User: What is the target, and where does the binder sit?

Reply: It is a methylated-DNA--[protein]-cysteine S-methyltransferase, a DNA repair protein, from an unclassified Ferrovum. The binder, a nanobody, is modelled against a helix, neighbouring strands and a loop.

User: Here is the target, possibly a single domain: MTNSIYFYITRLSPWGYMGVVCEGTTLLRIDVKSSLEELHLFLLSHYPLMEQSNILKTIADEVIHLIHNPTYVIHNAYRLEGTVFQQKVWHAILTIPVGSVKTYQVIAQEIRHTRAVRAVGTACGANPLPFIVPCHRVVGSSGKLGGFGLGIEFKRELLAKEGITYFL

Here is the starting nanobody, numbered sequentially: QVQLVESGGGLVQPGGSLRLSCAASGFTIRDYIMYWVRQAPGKGPEWLSHMIGSGDRKKYTDSVKGRFTISRDNAKNTLYLQMNSLKPDDTAVYYCVALRPSLDGPQYWGQGTQVTVSS

Computed backbone of the complex, before any changes:
């Protein structure tokens, strides 16, 4: 039942390199780093038996298409792996439509952990599938953009593609 | 012909030490991410440690930090893992891996060496 773990790395200009990791063809992780070395090391820390496979190129191309076209609905299967709390956070984030944002506090309220705002932020940073789980749509209060695991300028650009420009 | 050959495994009592070696041929380890992975019977693989660049950049998983030391000898083209304070939970096959950090860069695996820590 368990498939091999595969990875594929491609250039993602101007931000650097994007890696995708799959069990079989099911997406498990997407990461972007400015350095090939750091990207390889990061993926290896999660999947030490991963093997390079060019069959994942079409999956990586679909992710790139999603990055540039936020209304696109990803067709490839994916699986979110994380703690019960992380799962609650990520599933709440999945409900945020294109062109909308929610604050970390609103997410905490929606998952019935109102006092866990900092922990929600930590779970957002641990998102294994950015773009698919749109953590860039989670923002701070009082007009603050908040953090983003792939860099705050990237977050601003993703939001701008969705018509959200008031953080500029 | 590219090859990674591990050696230095064996039987050891808890609290003991072993030094694993990984001799590389067909490529220069300096240009690769060199790392150790272990796989215990019935368990998933576990990345232990890696070493990159000139050998000054090292990292360890928490379970081995302070007990295991990765090192290399570029002149001998050989990677090492010094394992101290061994526990029964360290029983596994230990693999040496080389990965060139480039687009479509090659990845090479050794055959593995068995380490058994018996109480």
């Amino acid at each position: 039942m368990t498939n091999s773990i595969y990875f594929y790395i491609t250039r993602l200009s101007p931000w650097g390199y994007m890696g995708v990791v799959c069990e079989g063809t099911t997406l498990l992780r997407i990461d972007v780093k400015s350095s090939l070395e750091e990207l390889h090391l990061f993926l290896l820390s999660h999947y030490p038996l991963m093997e390079q496979s060019n069959i994942l190129k079409t999956i990586a191309d679909e992710v790139i298409h999603l990055i540039h076209n936020p209304t696109y609905v990803i067709h490839n299967a994916y699986r979110l792996e994380g703690t019960v709390f992380q799962q609650k956070v990520w599933h709440a984030i999945l409900t945020i439509p294109v062109g909308s944002v929610k604050t970390y506090q609103v997410i905490a309220q929606e998952i019935r952990h109102t006092r866990a705002v900092r922990a929600v932020g930590t779970a957002c940073g641990a998102n294994p599938l950015p773009f698919i789980v749109p953590c860039h749509r989670v923002v701070g209060s009082s007009g603050k953009l908040g953090g983003f695991g792939l860099g705050i300028e990237f977050k601003r650009e993703l939001l701008a593609k969705e018509g959200i420009t008031y953080f500029l | 012909q590219v090859q990674l050959v591990e050696s230095g495994g064996g039987l050891v009592q808890p609290g003991g030490s072993l030094r694993l070696s990984c001799a590389a041929s067909g490529f220069t380890i300096r240009d690769y991410i060199m790392y150790w992975v272990r796989q215990a019977p019935g368990k998933g693989p576990e990345w232990l440690s890696h070493m990159i660049g000139s050998g000054d950049r090292k990292k360890y998983t928490d379970s081995v930090k302070g007990r295991f030391t990765i090192s290399r000898d570029n002149a001998k083209n050989t990677l090492y893992l010094q394992m101290n304070s061994l526990k029964p939970d360290d029983t596994a096959v230990y693999y040496c891996v080389a990965l060139r950090p480039s687009l479509d860069g090659p990845q090479y695996w050794g055959q593995g060496t068995q380490v058994t820590v018996s109480s």

What holds them together?

Reply: The nanobody's I33, Y35, H50, I52, L99 and P101 cover the target helix around E37, H40, L41 and L44. Its L103 reaches the strands, while framework residues P45, W47 and W109 meet target loop residues P48 and L49. All structures and outcomes here come from computation, with no experiment behind them.

User: Is this binder improved by D104E and Q107F?

Reply: It appears not; predicted binding worsens sharply. In CDR3, D104 hydrogen-bonds to target Q52, and Q107 to the backbone of target M50. Phenylalanine cannot keep the latter bond, but the mutant has no reliable pose, and either substitution could be responsible.

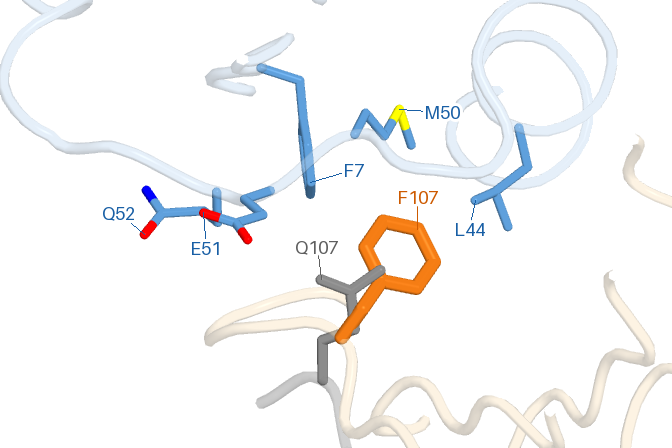
Q107F is overlaid on the starting pose near target F7, M50 and Q52, with the old side chain gray, the new orange and the target blue. In every panel, a dashed line is a polar contact in that particular model; some don't hold up in repeat predictions, and the text doesn't count them.

User: Is I52S an upgrade?

Reply: Yes, a predicted upgrade, and it becomes the baseline. In CDR2, isoleucine packs against target E37 and L41, whereas serine only grazes them. The neighbouring G53 gains a backbone hydrogen bond to E37, so a smaller residue may let the loop settle closer. The gain comes despite losing R57's salt bridge to E37, D104's bond to target Q52 and W109's packing on target L49.

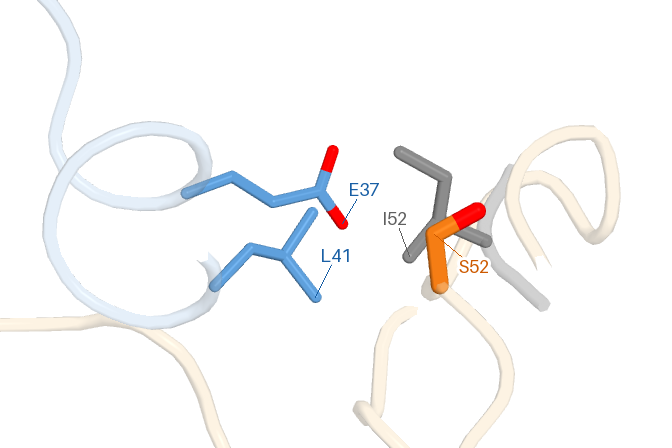
I52S is shown beside target E37 and L41.

User: Against that baseline, do S52G and L99D improve binding?

Reply: No, predicted binding declines steeply, with no dependable pose. L99, in CDR3, rests against target H40. Aspartate may put a poorly tolerated charge there, and glycine may loosen CDR2, but their effects cannot be separated.

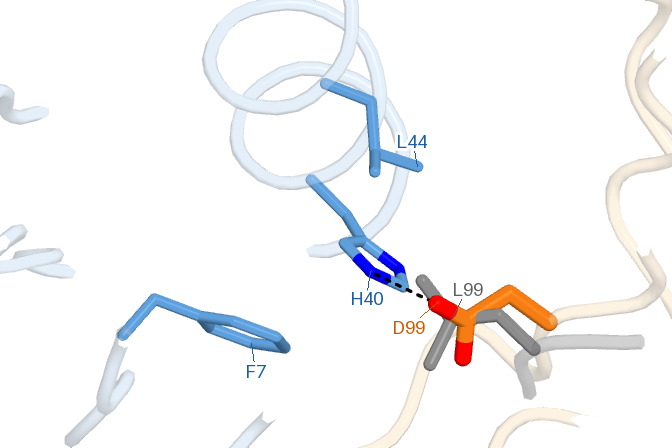
L99D is shown with target F7, H40 and L44.

User: Is the binder improved by I33T and S52D?

Reply: It appears not; the prediction is far worse, and the placement uncertain. I33, in CDR1, covers target L41 and L44. Threonine offers less nonpolar surface, while aspartate at 52 could repel target E37.

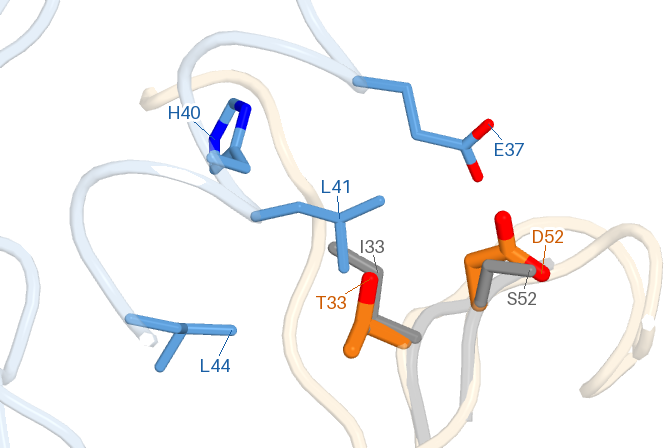
I33T and S52D are overlaid on the baseline pose near target E37, H40, L41 and L44.

User: Is I33T with K59Y an upgrade?

Reply: No, a large predicted downgrade, again without a trustworthy pose. K59, in CDR2, only brushes target S45. Sharing I33T with the previous mutant suggests that the target leucines need isoleucine's packing, though this substitution never appears alone.

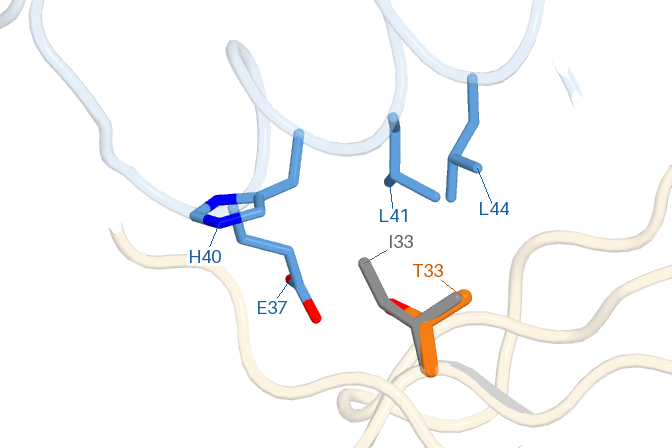
I33T is overlaid on the baseline pose near target L41 and L44.

User: Compared with the baseline, does G53Y improve binding?

Reply: No, predicted binding declines. Tyrosine keeps the backbone bond to target E37 and adds packing against it, so the contacts do not explain the drop.

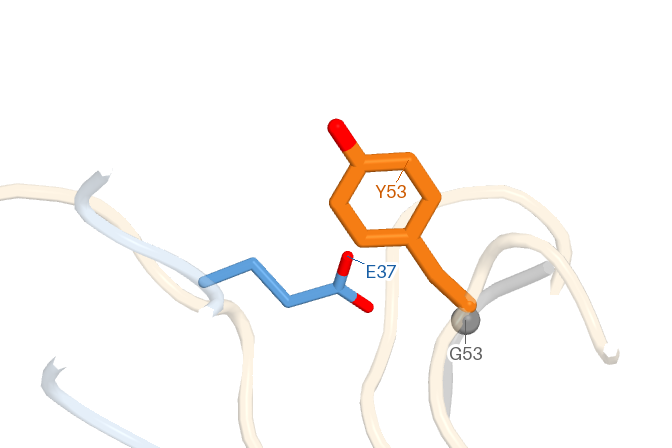
G53Y is shown beside target E37.

User: Is the binder improved by P101I and Q107R?

Reply: It appears so in the prediction, and both are carried forward. In CDR3, P101 packs against target E37 and H40, while isoleucine covers L36 and E37. Arginine keeps the bond to the target M50 backbone and adds packing on F7, a dual role suited to its long chain and polar tip.

The binder's S102 also gains a backbone bond to target H40, and its H50 reaches L44, although I33, V37 and L103 each lose some packing. Neither substitution can take sole credit.

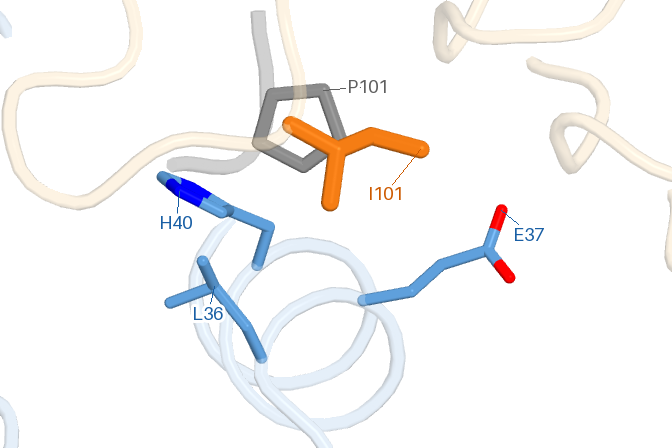
P101I is shown with target L36, E37 and H40.

User: Is I101Y with R107M an upgrade?

Reply: No, a severe predicted downgrade that leaves the pose unresolved. Tyrosine may crowd target L36 and E37, and methionine lacks arginine's hydrogen-bond donors for the target M50 backbone.

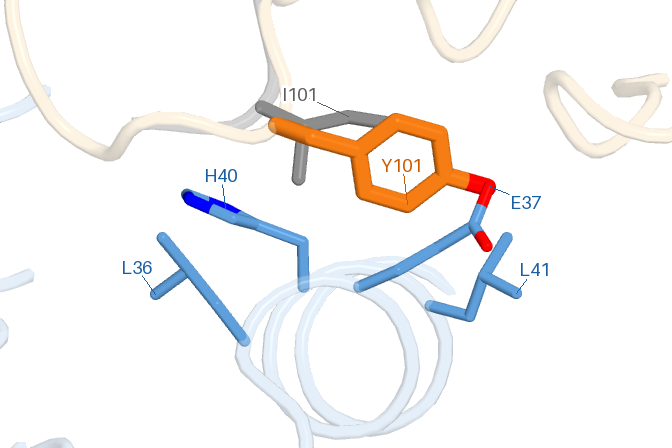
I101Y is overlaid on the baseline pose near target L36, E37, H40 and L41.

User: Relative to the baseline, do G53A and K58T improve binding?

Reply: Yes, predicted binding improves, and both join the baseline. Alanine keeps the backbone bond to target E37, and position 58 makes no lasting target contact with either residue. CDR2 might be steadier without glycine, but the contacts offer no explanation.

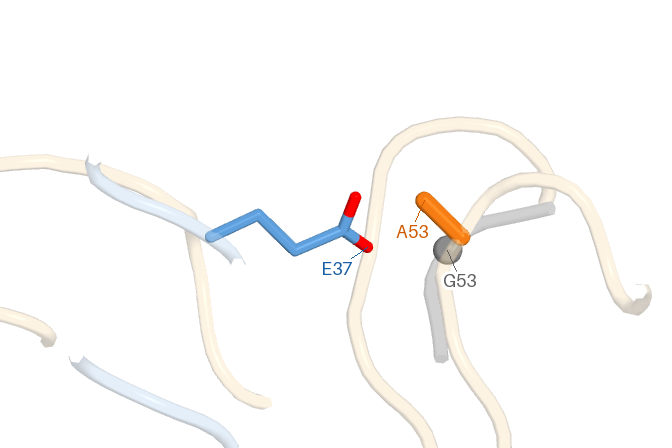
G53A is shown beside target E37.

User: Is the binder improved by H50M and L99S?

Reply: It appears not; modelled binding worsens greatly. Methionine, in CDR2, keeps histidine's packing on target L41 and L44 and adds S45. Serine at 99 only skims target H40 and L44, and K59 loses its packing on S45. New contacts from I33 to target H40 and from Y35 to the target P48 backbone do not compensate. Losing leucine's bulk is a plausible cause, though it is not isolated.

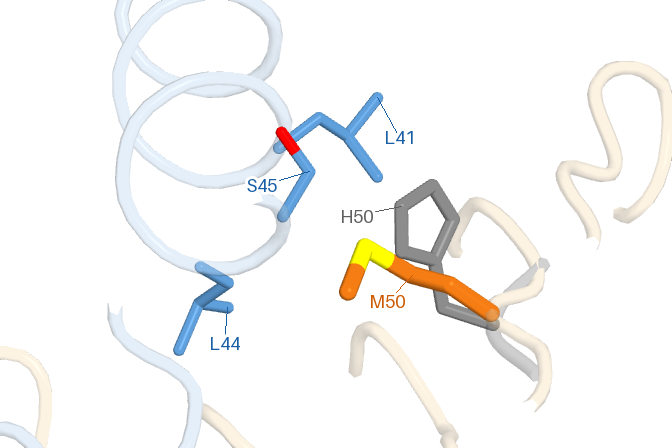
H50M is shown with target L41, L44 and S45.

User: Is S52L with G105S an upgrade?

Reply: No, a large predicted downgrade, with no convincing pose. S52 lies lightly against target E37 and L41, and G105, in CDR3, against H40. Enlarging either could crowd the helix.

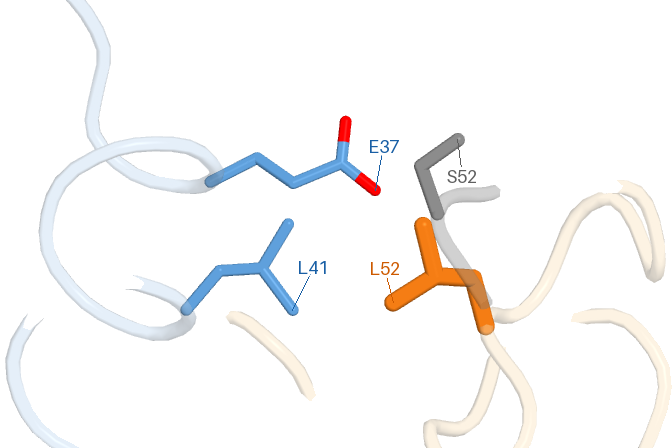
S52L is shown beside target E37 and L41.

User: Against the baseline, do D104G and R107F improve binding?

Reply: No, predicted binding falls sharply. D104 now only grazes target F7 and Q52, and glycine keeps just the touch on Q52. Phenylalanine extends arginine's packing on target F7 to L44 and M50, but the binder's H50 loses L44 and K59 loses S45. The ring may shift the nanobody along the helix, or glycine may loosen CDR3.

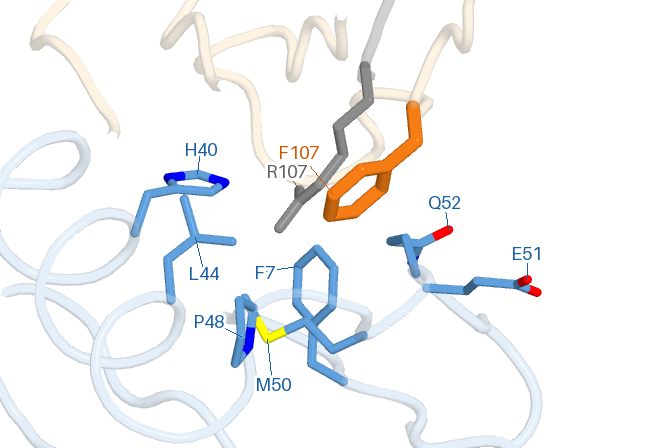
R107F is shown among target residues including F7, L44 and M50.

User: Is the binder improved by D31E and R57K?

Reply: It appears not; the prediction barely changes, so the baseline stays. Position 31, in CDR1, has no stable target contact either way. Lysine at 57 drops arginine's faint contact with target E38 and L41, and K59's packing on S45 disappears. Both substitutions preserve charge at the periphery, which probably explains the tolerance.

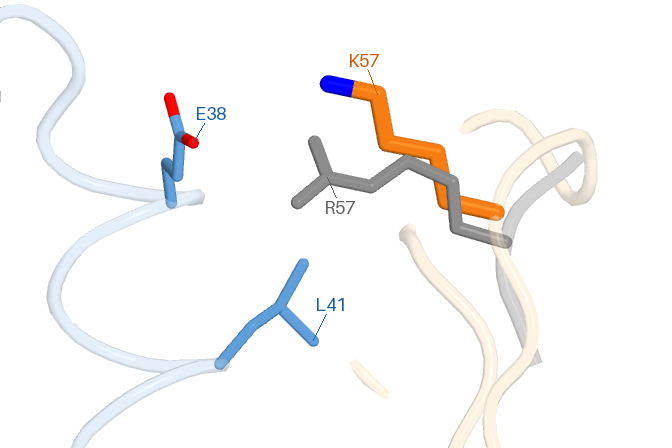
R57K is shown near target E38 and L41.

User: Is S102W with R107L an upgrade?

Reply: No, a steep predicted downgrade, without a credible pose. Tryptophan's bulk could disturb the backbone bond from 102 to target H40, while leucine shortens the side chain that reaches target F7 and removes its charge.

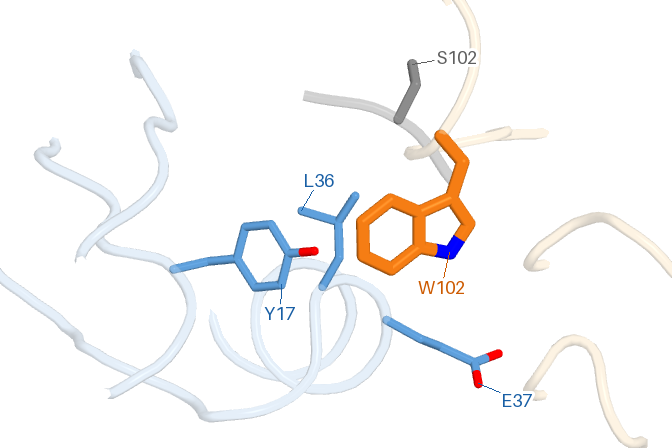
S102W is overlaid on the baseline pose near target Y17, L36 and E37.

User: Compared with the baseline, does L99Y improve binding?

Reply: No, predicted binding declines greatly. Leucine packs on target H40, while tyrosine also reaches F7 and L44. R107 leaves F7, instead bonding to the target P48 and L49 backbones and packing on L49. The binder's H50 loses L44, and K59 loses S45. The ring seems to gain contacts by displacing its neighbours.

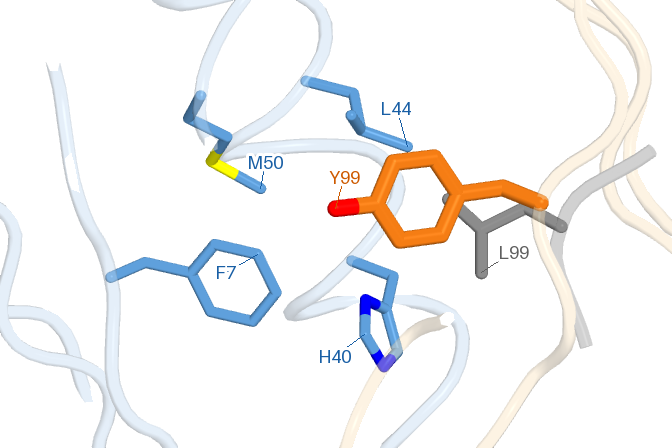
L99Y is shown with target F7, H40, L44 and M50.

User: Is the binder improved by A53K?

Reply: It appears not; predicted binding is about level, so alanine stays. Lysine keeps the backbone bond to target E37 and packs against it, while the binder's H50 gains contact with S45. No salt bridge appears despite the opposite charges. Tolerating lysine suggests that size alone does not explain tyrosine's result here.

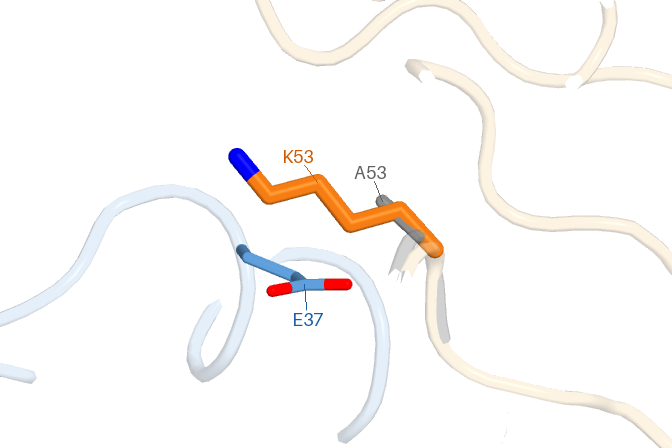
A53K is shown beside target E37.

User: Which design is best overall?

Reply: The one carrying I52S, G53A, K58T, P101I and Q107R. It is predicted to bind far better than the start, with a confidently modelled interface.

Its sequence is: QVQLVESGGGLVQPGGSLRLSCAASGFTIRDYIMYWVRQAPGKGPEWLSHMSASGDRTKYTDSVKGRFTISRDNAKNTLYLQMNSLKPDDTAVYYCVALRISLDGPRYWGQGTQVTVSS

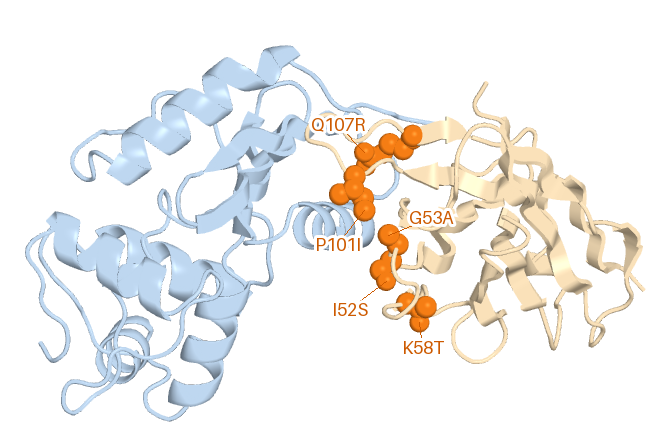
The final complex shows the target in pale blue, the binder in pale orange and the substituted side chains as orange spheres.

User: What does this target want from a binder?

Reply: The predictions favor close, moderately sized packing along the target helix: binder I33, Y35 and H50 over L41 and L44, L99 against H40, and I101 against L36 and E37. They favor serine over isoleucine at 52, with backbone bonds from A53 to target E37 and from S102 to target H40. Around this core, binder L103 covers the strands, R107 meets target F7, K59 bonds to target S45, and the framework covers target P48 and L49.

The clearest things to avoid are tyrosines at binder positions 53 and 99. Small polar residues at 33 or 99, aromatics at 101 or 102, and purely nonpolar residues at 107 also look unfavorable, though that evidence comes only from paired substitutions.